Nanobody variants against bacterial ribosomal protein uL24

The target was uL24, a protein of the bacterial large ribosomal subunit. The site lay across several of its β-strands and adjoining loops, where glutamates were interspersed with glycines, lysines and hydrophobic side chains. All structures and outcomes below were computed, and none was measured in a laboratory.

Target sequence: MNIKKGMAVRVISGNSRGEEGKVLHVFPKKDRIIIEGVNLIKRHTRPSQDNPQGGIVEREGALHVSNVMVVHGGKPTRVGFKKLDDGTKIRVSKRTGEEIG

Starting nanobody sequence: EVQLLESGGGEVQPGGSLRLSCAASGFTVSDAAMHWYRQAPGKQREWVSTILFSGSTRYAESVKGRFTISRDNAKNTLYLQMSSLRAEDTAVYYCARANTLKIGKRVWGQGTLVTVKP

The two are predicted to dock like this:
Amino acid sequence: MNIKKGMAVRVISGNSRGEEGKVLHVFPKKDRIIIEGVNLIKRHTRPSQDNPQGGIVEREGALHVSNVMVVHGGKPTRVGFKKLDDGTKIRVSKRTGEEIG
Amino acid sequence: EVQLLESGGGEVQPGGSLRLSCAASGFTVSDAAMHWYRQAPGKQREWVSTILFSGSTRYAESVKGRFTISRDNAKNTLYLQMSSLRAEDTAVYYCARANTLKIGKRVWGQGTLVTVKP
């Protein structure tokens, strides 16, 4: 998976289209990610000692990676890999060729 | 550690204005999605407004046009400018962020009380 925690991404399809955020979590086996503040889903929770507030709590739902693009330099980009002379792979913007962290 | 501290609450007449503040520590507010929630006595906590990483803003229908969320990155502070206040806006207001270590949880401040008296 070419998306990792901490990358800035933009949602390009679905109900959250146009929203941006940083990746909170990656589910590599499912090709899904959680983006902070994006795709908020209401969940009914029961009151408990650990959560005495109970009720409706919003949290970020996972999105499939096909619905997002990485944002680099303020612009969406596809992500590629480049092998350096020592065999190390780095992530690069397919738009600019620049390394993405 | 992540901490959120709300202030700026108080009593106000209907139609009045208040600005709430949420001082953040342990992270940079511009790197996060930040939220305001409120809870009236005996009611469940409800979402009020969100400012996303990009700066885009969202509002609950009940507050659209009356409340403005913003942030000051130099002060690492989130704001809620409230205007045209109504009795139903009386509540404890909380700022919140996703817990980055415990997926599905929120980090909450301790709250600031807003009372709109008749």
């Amino acid at each position: 998976m070419n998306i990792k925690k901490g990358m800035a991404v933009r949602v390009i399809s679905g109900n959250s289209r146009g929203e941006e955020g940083k990746v909170l979590h990656v589910f590599p086996k499912k090709d899904r990610i959680i983006i902070e503040g994006v795709n908020l889903i209401k969940r009914h929770t029961r009151p408990s000692q650990d959560n005495p507030q109970g009720g409706i709590v919003e949290r970020e739902g996972a999105l499939h990676v096909s619905n997002v693009m990485v944002v680099h330099g303020g612009k969406p980009t596809r992500v590629g890999f480049k092998k350096l002379d020592d065999g190390t792979k780095i992530r690069v913007s397919k738009r600019t060729g620049e390394e993405i962290g | 550690e992540v901490q959120l501290l709300e202030s700026g609450g108080g009593e106000v007449q209907p139609g009045g204005s208040l600005r709430l503040s949420c001082a953040a520590s342990g992270f940079t507010v511009s790197d996060a999605a930040m939220h305001w929630y409120r809870q009236a006595p005996g009611k469940q906590r409800e979402w009020v407004s969100t400012i996303l990483f990009s700066g885009s803003t969202r509002y609950a229908e009940s507050v659209k046009g009356r409340f403005t969320i913003s942030r000051d990155n130099a002060k690492n502070t989130l704001y809620l400018q409230m205007s045209s206040l109504r009795a139903e806006d009386t509540a404890v207001y909380y700022c919140a962020r996703a817990n980055t270590l415990k997926i599905g949880k929120r980090v909450w401040g301790q709250g600031t009380l807003v009372t709109v008296k008749p």

Residues were numbered sequentially along each chain, without an antibody numbering scheme. In the starting model, the binder's CDR1 met target K22 and E36, its CDR2 covered the stretch from E19 to K22, and its CDR3 reached L24, H25, E36, E58 and E60. Framework residues also took part. Each design was made from and compared with the working design, the best one up to that point.

1. L52->F with R97->P was predicted to diminish binding sharply. Binder L52 in CDR2 had rested against target E19 and G37, and R97 in CDR3 had formed a salt bridge with target E36. The variant could not be placed reliably. Proline removed the charge and restricted the backbone, a plausible cause, though the substitutions were not tested separately.

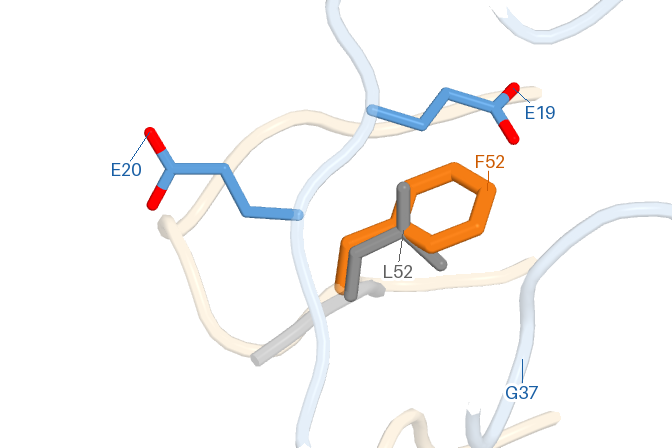
L52->F overlaid on the earlier pose near target E19, E20 and G37, with the old side chain gray, the new one orange and target residues blue. In every panel, a dashed line is a polar contact in that particular model; the discussion ignores those that don't recur across predictions.

2. With A32->W and S54->M, computed binding went down steeply. Binder A32 in CDR1 had only grazed target E36, while S54 in CDR2 had lain against target E20. No dependable complex emerged, perhaps because one or both positions lacked room for a much larger side chain.

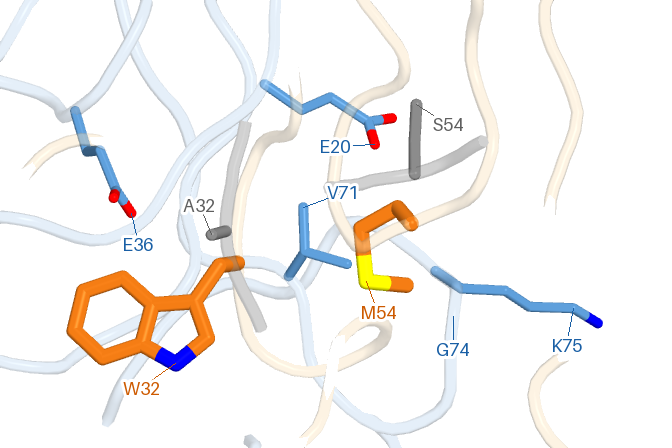
S54->M and A32->W, shown with target residues including E20 and E36.

3. Predicted binding was essentially unchanged by L52->F and F53->Y, and neither was kept. In CDR2, Y53 preserved the contacts of F53 with target A8, E20, G21 and K22, suggesting that either ring suited this patch. Binder F52 touched target G37 but no longer E19, and binder R58 lost its salt bridge to E19.

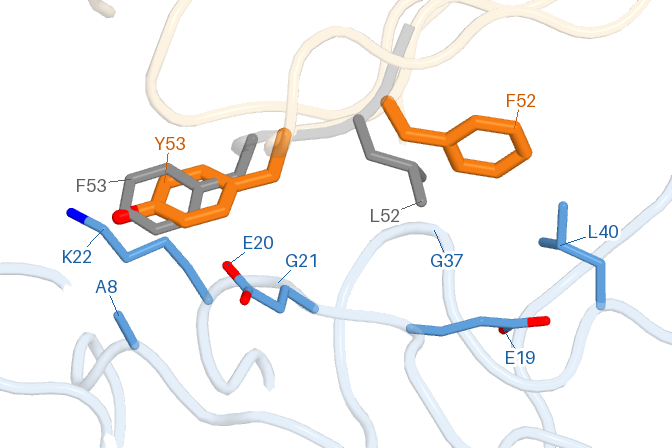
F53->Y and L52->F beside target A8, E19 to K22, and G37.

4. Pairing L52->F with I103->L gave a far poorer predicted binder. Binder L52 had contacted target E19 and G37, and I103 in CDR3 had leaned on target H25. The variant's placement was uncertain, and the earlier contacts did not explain so large an effect from two conservative changes.

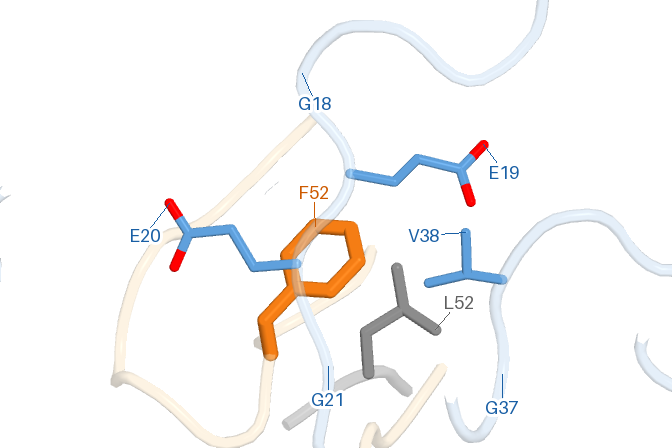
L52->F with target G18 to G21, G37 and V38.

5. A33->N and A98->I were predicted to weaken binding greatly. Both binder alanines, in CDR1 and CDR3 respectively, had sat against target E36, and A33 had also hydrogen-bonded to it through its backbone. No trustworthy pose resulted; larger side chains may have crowded this glutamate.

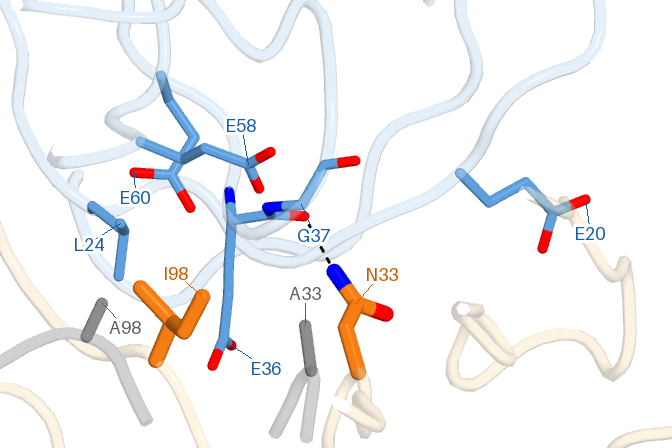
A33->N and A98->I with target residues including L24, E36 and G37.

6. Predicted binding was severely reduced by T100->L and G104->W in CDR3. Binder T100 had contacted target L24, and G104 had brushed target R59. The variant had no well-defined position on the target. Replacing glycine with tryptophan added bulk and limited backbone freedom, which may have distorted the loop.

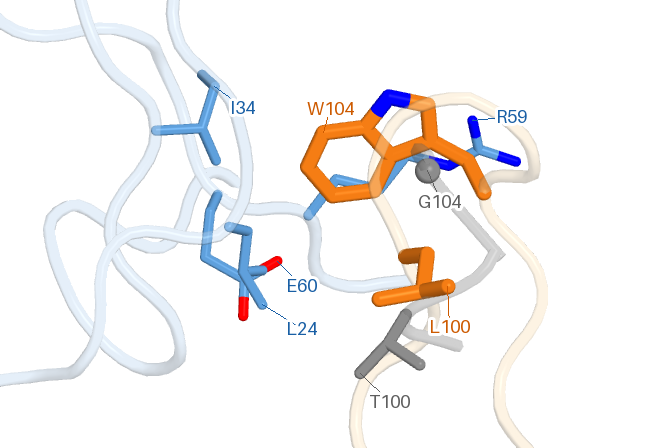
T100->L and G104->W with target L24, I34, R59 and E60.

7. The design carrying D31->F and L52->D was a much poorer predicted binder. Binder D31 in CDR1 had made a salt bridge with target K22, which phenylalanine could not form, and aspartate put a negative charge where L52 had met target E19. Either change could explain the absence of a reliable complex.

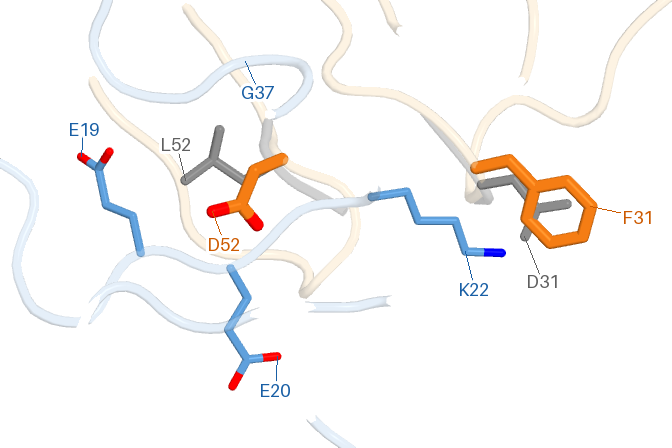
D31->F and L52->D overlaid on the earlier pose, with target E19, E20, K22 and G37.

8. After A32->V and R106->S, computed binding went down markedly. Binder R106 in CDR3 had paired with target E60 and hydrogen-bonded to the backbone of E58, whereas binder A32 had scarcely reached target E36. The new pose was unresolved. Serine lacked arginine's length and charge, although the valine may also have contributed.

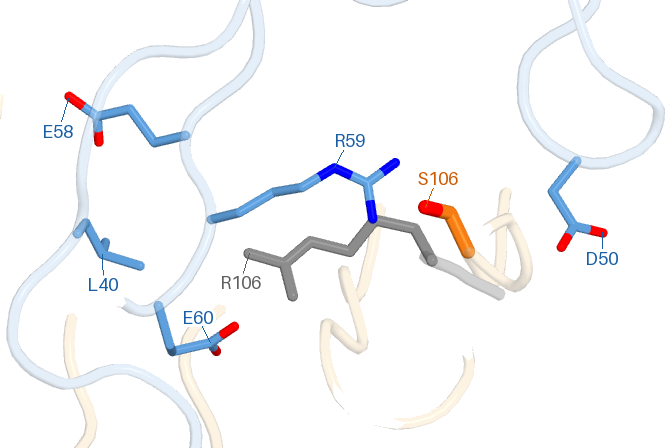
R106->S with target L40, D50 and E58 to E60.

9. F53->T with G104->E was predicted to weaken binding substantially. Threonine could hardly cover the surface that binder F53 had occupied over target A8 and E20 to K22. Glutamate might have complemented target R59, near binder G104, but it also displaced a flexible glycine. No credible arrangement was obtained to distinguish these effects.

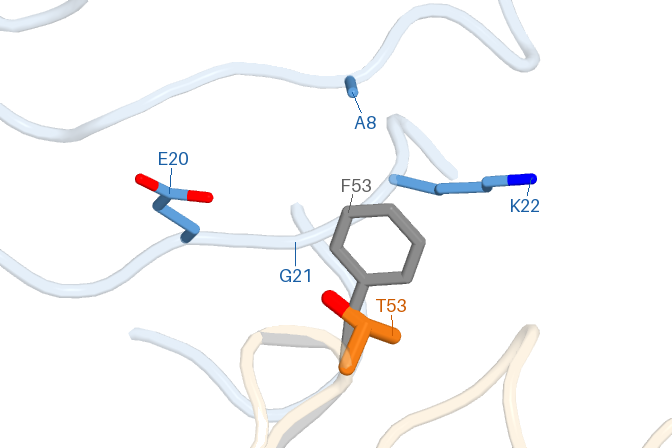
F53->T overlaid on the earlier pose, with target A8, E20, G21 and K22.

10. T50->S and I103->L left predicted binding about the same, so the starting sequence remained the working design. Binder position 50 in CDR2 had no consistent target contact with either side chain. L103 kept the contact with target H25 and added I34. Leucine was thus tolerated here, suggesting that the loss in design 4 depended on the combination.

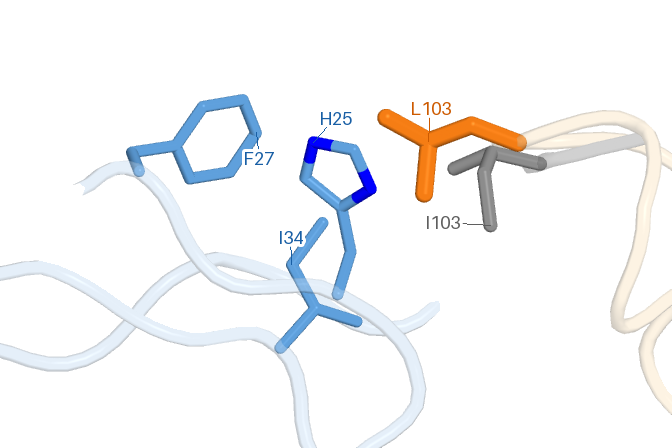
I103->L beside target H25, F27 and I34.

11. S54->H with L101->E was predicted to boost binding, and both entered the working design. Binder H54 stayed against target E20 and added a hydrogen bond to it, while position 101 in CDR3 made no persistent contact before or after. Elsewhere, binder H35 and W47 gained contact with target L40, and binder Q44 hydrogen-bonded to the backbone of target I56. Histidine's longer polar side chain may have helped, but its share was not isolated.

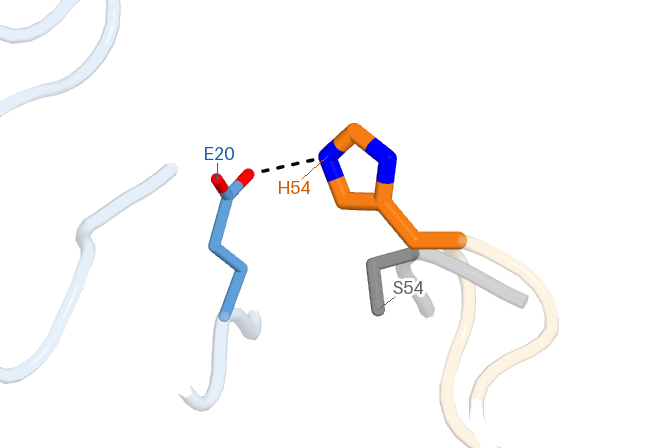
S54->H beside target E20.

12. Predicted binding was improved by S56->G and R58->K in CDR2, and both were carried forward. Binder K58 retained arginine's contact and salt bridge with target E19, while also reaching L40 and hydrogen-bonding to the backbone of G37. Binder position 56 had no regular target partner in either form, so any contribution from glycine was probably indirect.

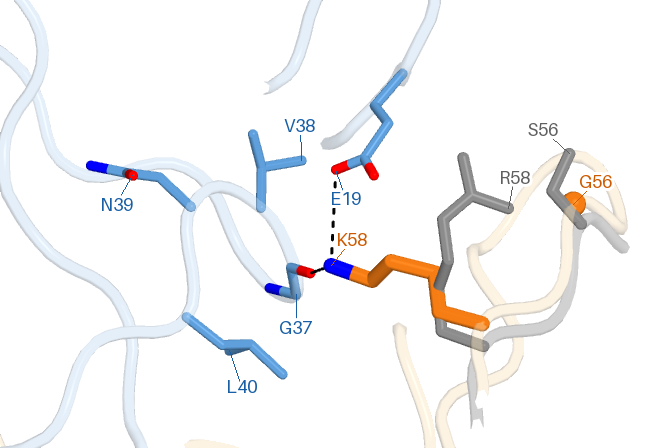
R58->K and S56->G with target E19 and G37 to L40.

13. With H54->Y and I103->T, computed binding went down sharply. The nanobody adopted a different pose: position 54 left target E20 for K4, G6 and M7, and position 103 left target H25 and only skimmed D85. Tyrosine's bulk or the loss of hydrophobic surface at 103 may have disfavored the earlier arrangement.

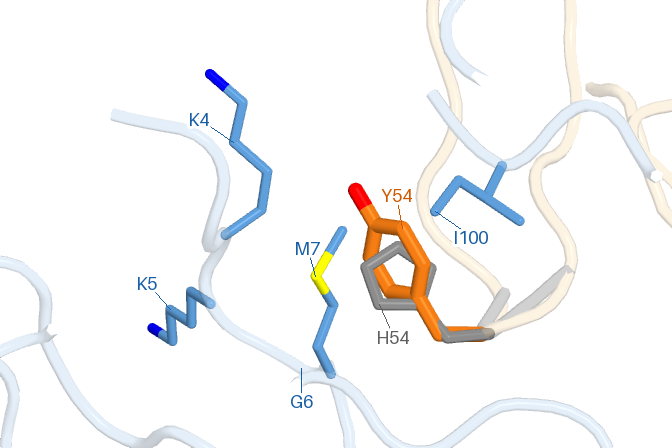
H54->Y with target residues including K4, G6 and M7, the earlier binder overlaid on the variant's pose.

14. L52->F and H54->T were predicted to strengthen binding, and this became the working design. Binder F52 kept the contacts with target E19 and G37 and extended to V38, while T54 remained against target E20. Binder F53 lost target A8, and K58 lost its close packing with target E19 and its hydrogen bond to G37. The wider reach of F52, absent in design 3, may have outweighed these losses, but apparently depended on the surrounding residues.

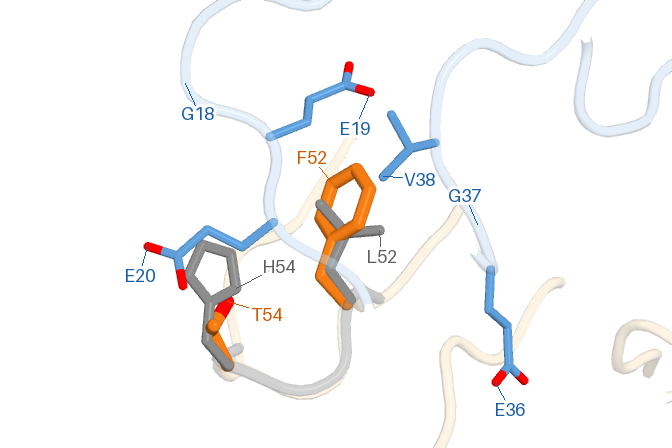
L52->F and H54->T with target G18 to E20 and E36 to V38.

15. A32->N with R106->E produced a far poorer predicted binder. Binder R106 had lain along target R59 and formed a salt bridge with E60, while A32 had made only marginal contact with target E36. The complex could not be modelled with confidence. Repulsion between the new glutamate and E60 was a likely factor, although position 32 changed too, as in design 8.

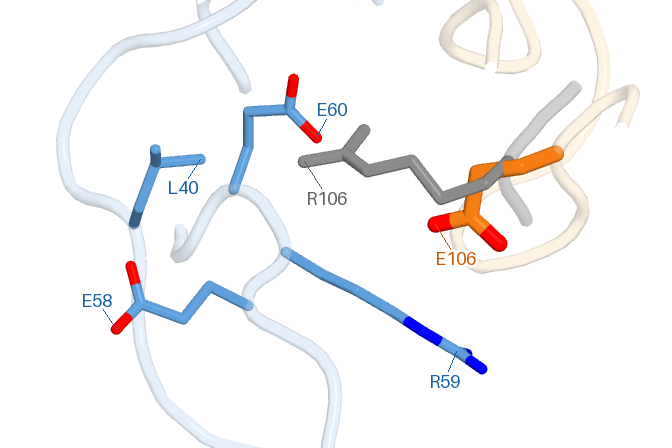
R106->E with target L40 and E58 to E60.

16. Predicted binding was greatly reduced by A32->S and G104->S. In the working design, binder G104 hydrogen-bonded through its backbone to target R59, and A32 lay at the edge of target E36. These small additions left no reliable pose, perhaps because 104 needed a backbone shape favored by glycine or 32 tolerated little beyond alanine.

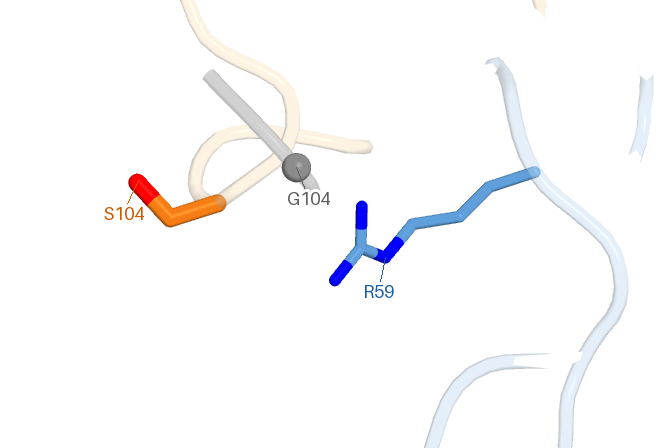
G104->S overlaid on the earlier pose, beside target R59.

17. D31->Y and A33->H in CDR1 were predicted to diminish binding severely. Tyrosine removed the charge that had paired with target K22, and histidine put a ring where binder A33 had fitted against target E36. The variant found no convincing placement, consistent with lost charge pairing, crowding or both.

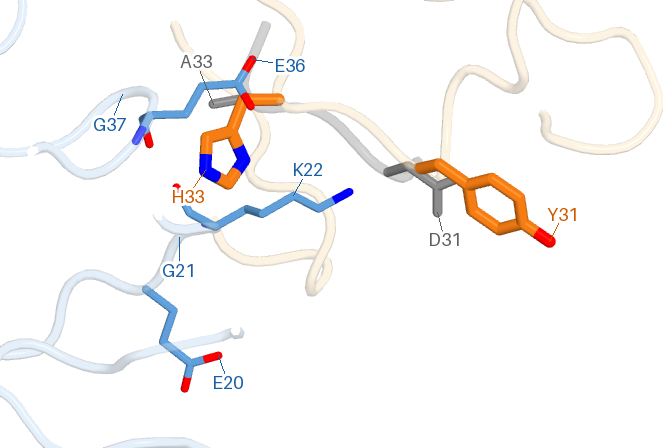
A33->H and D31->Y with target E20 to K22, E36 and G37.

18. Computed binding went down steeply with F52->V and T54->L. Binder V52 touched only target G37, losing E19 and V38, while L54 set a nonpolar side chain against target E20. Binder K58 regained its hydrogen bond to the G37 backbone, and binder A98 replaced T100 against target L24. Reduced coverage at 52 or lost polarity at 54 may have outweighed those gains.

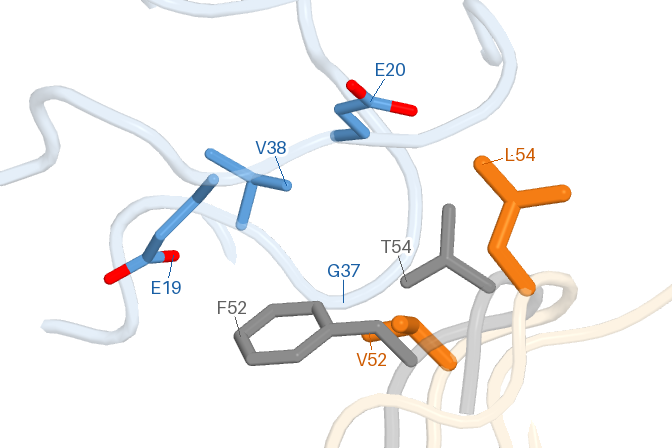
F52->V and T54->L with target E19, E20, G37 and V38.

19. D31->Y with H35->Y was predicted to weaken binding greatly. Binder Y31 had a backbone hydrogen bond to target K22 in place of the salt bridge. Y35, also in CDR1, stayed against target G37 and gained hydrogen bonds to its backbone and to E60, but lost L40. The new bonds apparently did not compensate for the lost charge pair or hydrophobic contact.

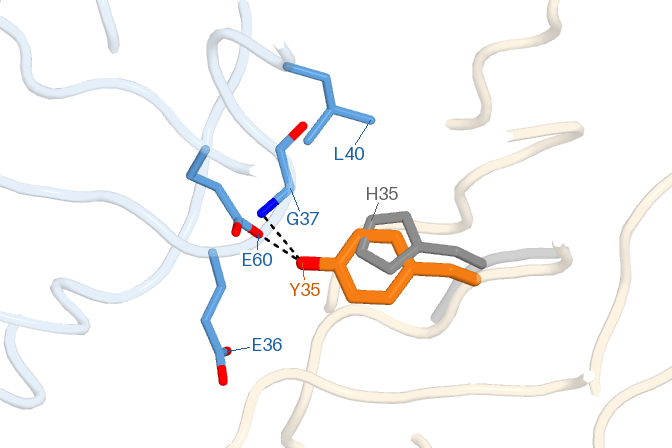
H35->Y with target E36, G37, L40 and E60.

Design 14 was the best overall and a far better predicted binder than the start, with a confidently modelled interface. Relative to the starting sequence, it carried L52->F, S54->T, S56->G, R58->K and L101->E.

Final sequence: EVQLLESGGGEVQPGGSLRLSCAASGFTVSDAAMHWYRQAPGKQREWVSTIFFTGGTKYAESVKGRFTISRDNAKNTLYLQMSSLRAEDTAVYYCARANTEKIGKRVWGQGTLVTVKP

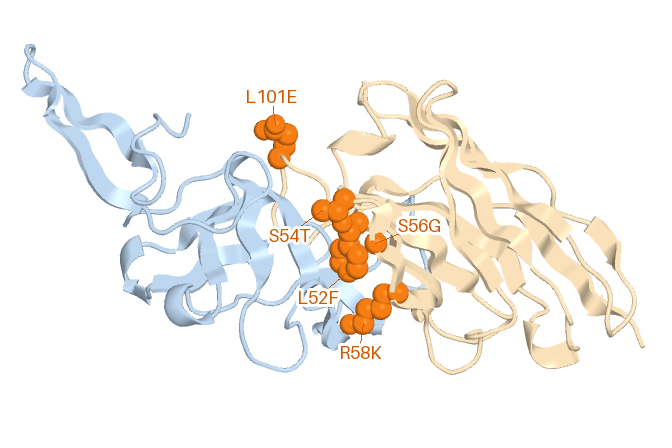
The whole final complex, with the target pale blue, the binder pale orange and side chains differing from the start as orange spheres.

The predictions favored a binder that matched the target's charges: an acidic residue at binder 31 for target K22, and basic residues at 58, 97 and 106 for target E19, E36 and E60, respectively. In CDR2, they favored aromatic rings at 52 and 53, over target G37 and G21, although phenylalanine at 52 accompanied a gain only alongside T54, G56, K58 and E101. Beside target E20, a polar residue of modest size, such as threonine or histidine, suited binder 54. Isoleucine or leucine at binder 103 covered target H25. Binder H35 and T100 met target L40 and L24, while framework Y37, Q39, Q44, R45, W47 and W108 extended the interface along target D50 to E58; these framework positions were never varied.

The predictions also favored keeping binder A32, A33, A98 and G104 small, near target E36 and R59. They disfavored designs that enlarged those residues, removed or reversed the charges at 31, 97 or 106, shrank the hydrophobic side chains at 52, 53 or 103, or put methionine, leucine or tyrosine at 54. Because every design changed two positions together, these preferences remained inferences from pairs of substitutions.